Interviewer: How does the starting design, a 63-residue minibinder, sit on its target, a phasin domain-containing protein?

Starting design: HLSPGMLEAWINAPEFEFIMYKKMGTSIFLKQAKEKKEKVKGHDLIKKDVEEAIKGYEEILKQ

Target: MSKKISDTLAPATWPRWPVGPEGRSLMLSAARFQADMLQTALRGQIEALTFMQSRSEQHLQLWEDLLASDYARDGFDLYCSFWRNAFQDYSDEAERFTQMGAQLATQAAKRVSEEQEELTEKLARQMVM

Designer: Every structure and outcome here is inferred by computation, not measured. The binder's long first helix lays W10 against target W63, L66 and Y79, brings E17 to target R55, and sets Y21 among target F51, M52 and Y90. A loop leads to the second helix, where I46 and V50 meet target F33.

Interviewer: What does the mutation I46K do?

Designer: Predicted binding is reduced. Isoleucine rests on target F33, and the lysine variant cannot be placed reliably. A charge probably suits that hydrophobic contact poorly.

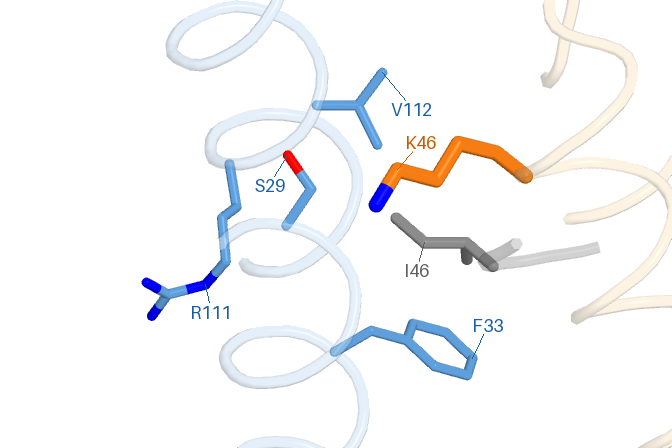
I46K near target F33 and V112, with the old side chain gray, the new one orange and target residues blue. These views use one predicted model apiece and draw its polar contacts as dashes; the text goes by what most predictions agree on, which may be fewer bonds.

Interviewer: And Q32G, in the first helix?

Designer: Its predicted effect is negative. Glutamine hydrogen-bonds to the backbone of target T98 and touches G101. With glycine the pose is uncertain, perhaps because it both removes the side chain and loosens the helix.

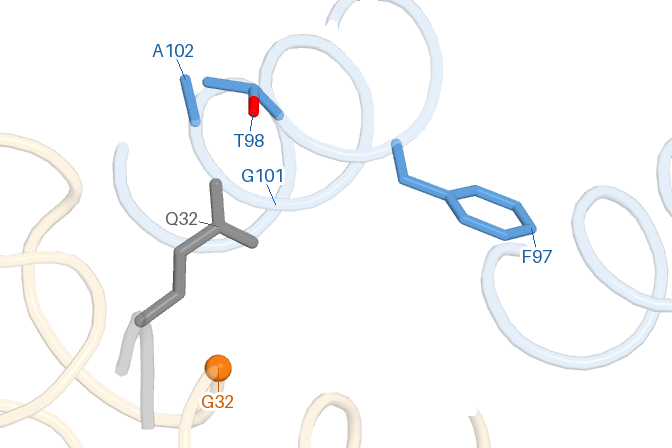
Q32G laid onto the earlier pose, beside target T98 and G101.

Interviewer: What about D49N, in the second helix?

Designer: It is inferior by the score. Aspartate hydrogen-bonds to target Q34 and touches M37. Asparagine has a similar shape without the charge, but no dependable pose emerges, so the cause is unclear.

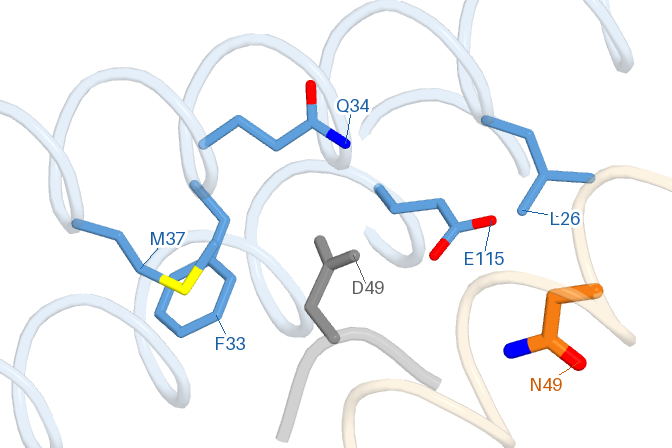
D49N laid onto the earlier pose, near target Q34 and M37.

Interviewer: How does I46D fare?

Designer: It is predicted to be damaging, so the start remains the incumbent, the best design so far. The variant has no trustworthy pose. Both charges fare poorly here, suggesting that target F33 needs a nonpolar partner.

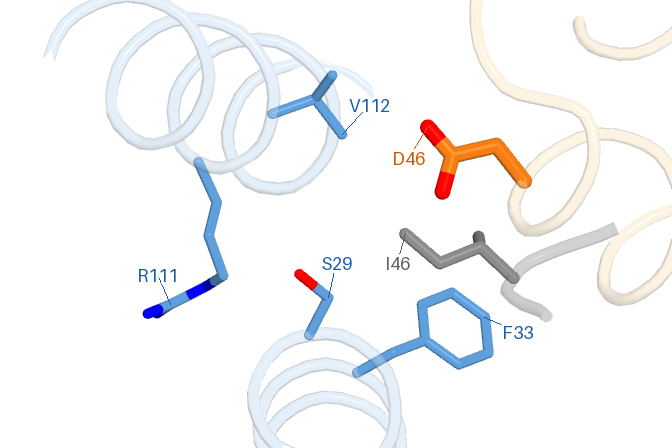
I46D beside target S29, F33 and V112.

Interviewer: What happens with W10L?

Designer: Predicted binding is improved, and this becomes the incumbent. Leucine keeps target W63 and Y79 while exchanging L66 for L62 and F82. Binder L2 and M6 also reach target Y79, though some contacts elsewhere lapse. The smaller side chain may let this end of the helix settle among the aromatic rings.

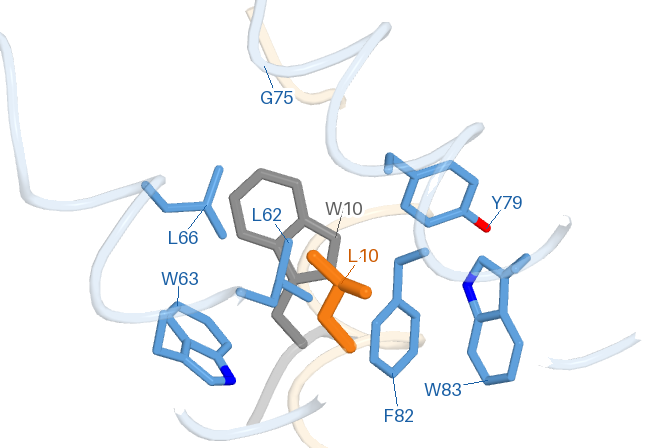
W10L among target L62, W63, L66, Y79 and F82.

Interviewer: And Q32F, K36L and D49Q together?

Designer: The predicted effect is strongly positive, and all three are carried forward. Binder F32 gives up glutamine's hydrogen bond and lies across target T98, G101 and A102. Where K36 only grazes target A108, leucine meets F33, A105 and A108. Binder D49 has no stable partner in the incumbent, whereas glutamine hydrogen-bonds to the backbone of target A30 and touches F33 and M37. Covering a glycine- and alanine-rich surface with nonpolar groups plausibly helps, but no single mutation can take the credit.

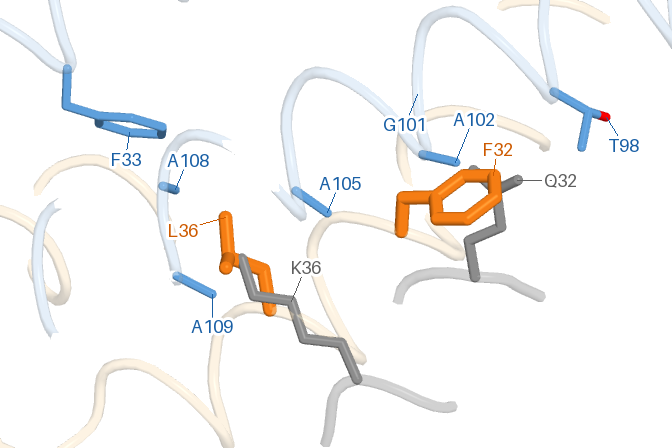
Q32F and K36L with target F33, G101, A105 and A108.

Interviewer: What does G25V bring?

Designer: It is predicted to be advantageous and joins the incumbent. Glycine hardly reaches target F97, while valine rests against the ring, probably filling a gap. Binder M24 also gains contact with target Y90.

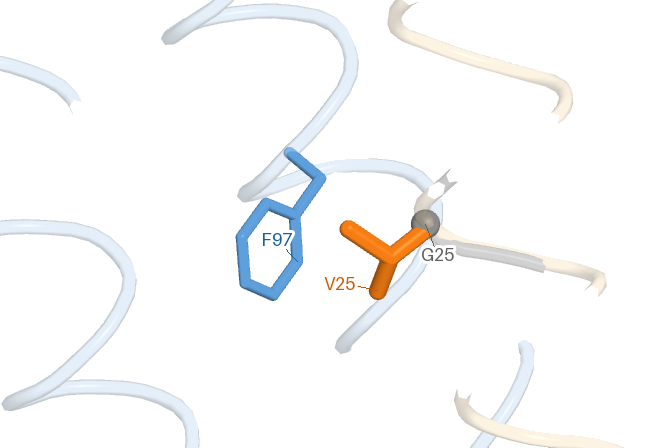
G25V beside target F97.

Interviewer: How about F32Y?

Designer: Predicted binding is essentially unchanged, so phenylalanine stays. Both rings cover target T98, G101, A102 and A105, and the added hydroxyl appears to offer little.

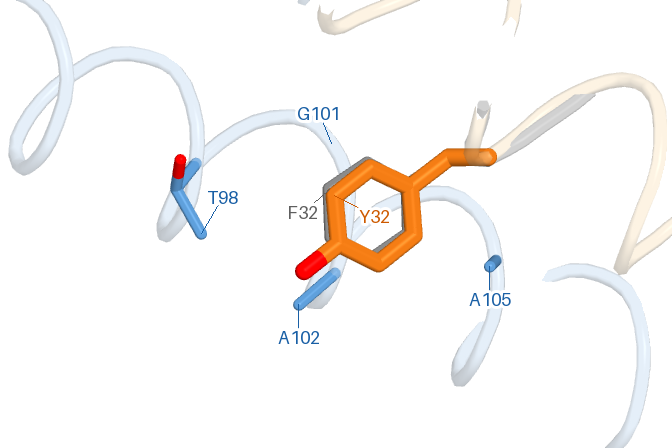
F32Y against target T98, G101, A102 and A105.

Interviewer: And H1K, at the binder's tip?

Designer: It is predicted to be tolerated, but is not kept. Histidine brushes target R73, G75 and F76, and lysine just as lightly meets Y71, A72 and F76. Such marginal contacts probably matter little.

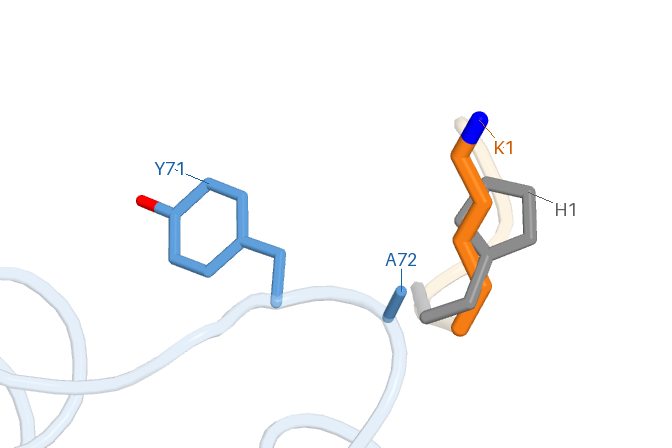
H1K near target Y71 and A72.

Interviewer: What does Y21I do?

Designer: It reduces predicted binding. Isoleucine retains target F51, M52 and Y90, but loses A48, F97 and E93, the partner of tyrosine's hydrogen bond. It seems too short to span this site, and it has no hydroxyl.

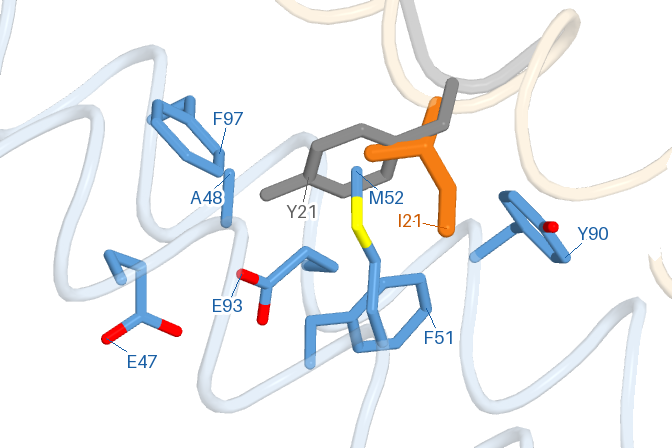
Y21I among target F51, M52, Y90, E93 and F97.

Interviewer: What about E17D?

Designer: Predicted binding is greatly reduced. Glutamate forms a salt bridge with target R55 and hydrogen bonds with H59 and Y90, while the aspartate variant has no reliable placement. The charge is the same, so being one carbon shorter probably puts that network out of reach.

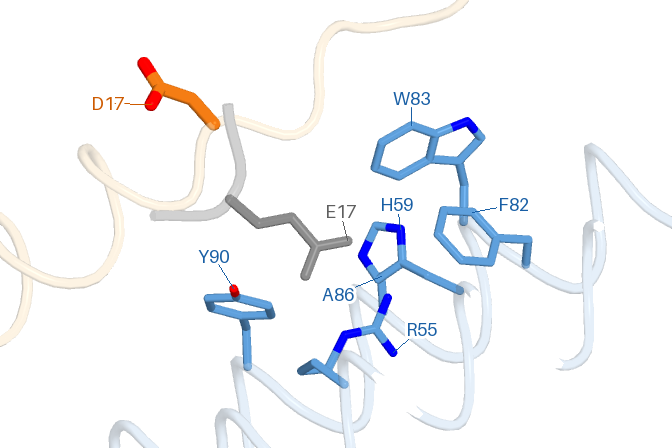
E17D laid onto the earlier pose, near target R55, H59 and Y90.

Interviewer: And Y21E?

Designer: It is far inferior to the incumbent by the score, and its pose is uncertain. Isoleucine at least preserves some of tyrosine's packing. Glutamate would put a charge in a largely hydrophobic site beside target E93, which may repel it.

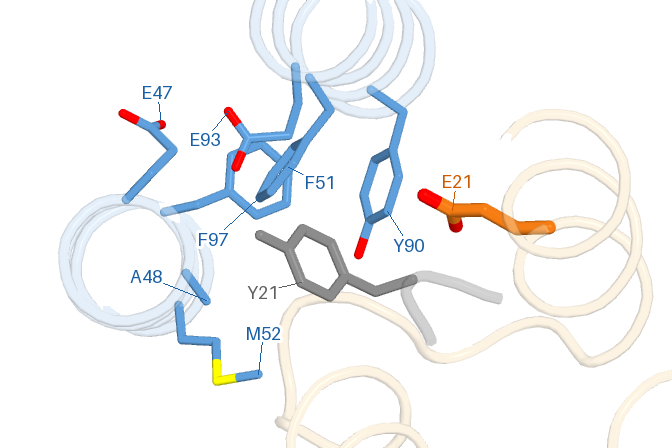
Y21E laid onto the earlier pose, among target F51, Y90 and E93.

Interviewer: How does L10I compare?

Designer: The predicted effect is about neutral, and leucine stays. Isoleucine holds target L62, W63 and Y79 but lets go of F82 and W83, suggesting that those two contacts are dispensable at this position.

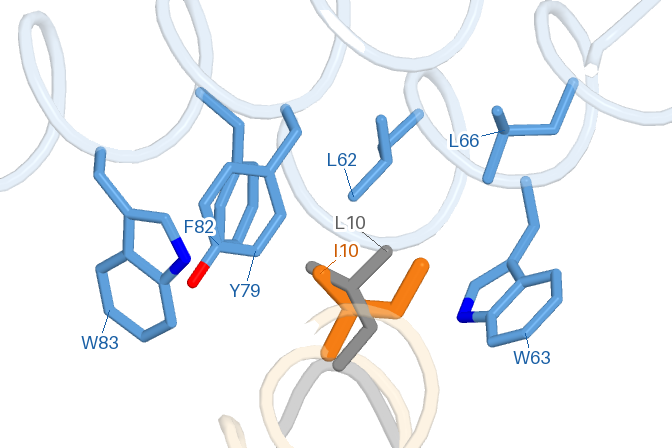
L10I among target L62, W63, Y79, F82 and W83.

Interviewer: What of the trial combining F29N, F32A and K39I?

Designer: Predicted binding is about the same, so none is kept. Binder F29 lies against target T40, F97, M100 and G101, whereas asparagine only skims F97. Alanine at 32 retains just a faint touch on target G101. Meanwhile, isoleucine at 39 adds target A105 and A108 to lysine's contact with A109, as binder L36 shifts off those two and gains target L104. Gains may offset losses, but the trial cannot separate them.

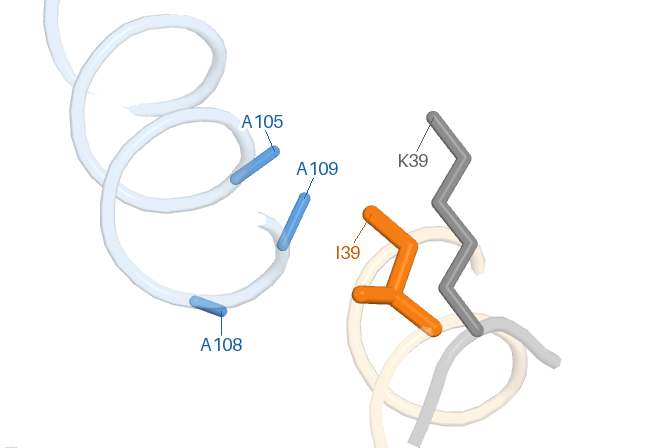
K39I beside target A105, A108 and A109.

Interviewer: What happens with E17Q?

Designer: It is predicted to be severely damaging. Glutamine hydrogen-bonds to target R55, and the backbone bond to Y90 survives, but the salt bridge and the side-chain bonds to H59 and Y90 go. Together with E17D, this suggests that the site needs both charge and length.

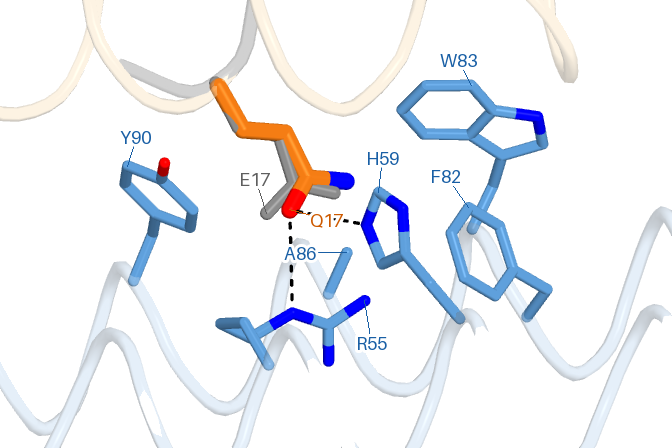
E17Q with target R55, H59 and Y90.

Interviewer: And V50K?

Designer: The predicted effect is strongly negative. Valine sits against target F33, while lysine finds no lasting partner and the binder shifts. Even binder L2, L10 and F29 lose contacts, with target L66, W83 and T40 respectively. As at position 46, a charge seems unwelcome beside that ring.

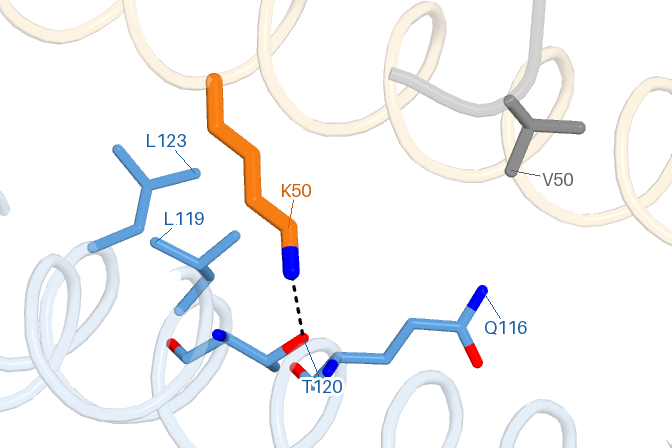
V50K with the old binder laid onto the new pose, near target Q116, L119, T120 and L123.

Interviewer: How does M20F fare?

Designer: It is roughly level by the score, and the incumbent stands. Methionine has no consistent target contact, while phenylalanine reaches target Y90. The contacts do not explain why that brings no gain.

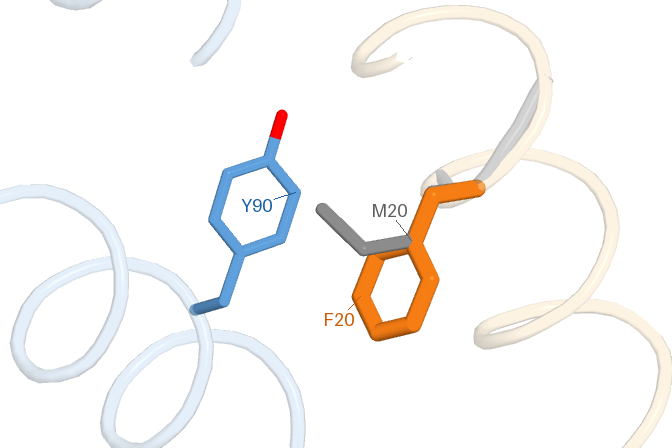
M20F beside target Y90.

Interviewer: Which design comes out best overall?

Designer: The one carrying W10L, G25V, Q32F, K36L and D49Q. Its predicted binding is greatly improved over the start, and its interface is modelled with confidence.

Its sequence is: HLSPGMLEALINAPEFEFIMYKKMVTSIFLKFAKELKEKVKGHDLIKKQVEEAIKGYEEILKQ

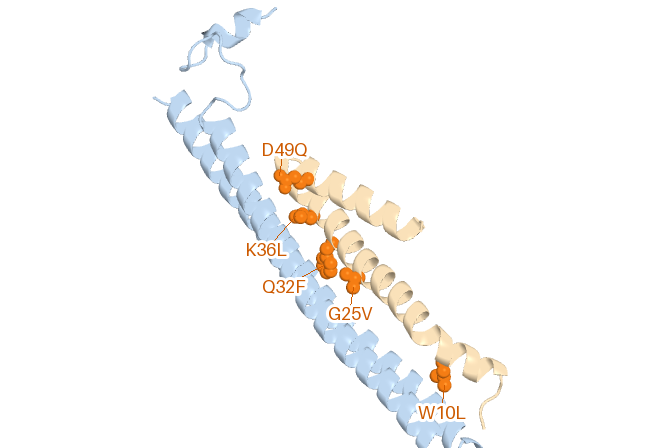
The whole final complex, with the target pale blue, the binder pale orange and side chains that differ from the start as orange spheres.

Interviewer: So what does this target want from a binder?

Designer: The predictions favor a long hydrophobic face around a precise polar anchor. That anchor is glutamate at binder position 17, facing target R55, H59 and Y90. Beside it, tyrosine at 21 supplies both broad packing and a hydrogen bond to target E93.

They also favor leucine or isoleucine over tryptophan at 10, valine over glycine at 25 against target F97, and nonpolar side chains at 46 and 50 against target F33. Binder F32, L36 and Q49 are favored as a group, although 32 also accepts tyrosine, or alanine when accompanied by F29N and K39I. Positions 1 and 20 tolerate the replacements tried.

The changes to avoid are shortening or neutralizing binder E17, trading Y21 for a smaller or acidic residue, putting glycine at 32 or asparagine at 49, and placing a charge at 46 or 50.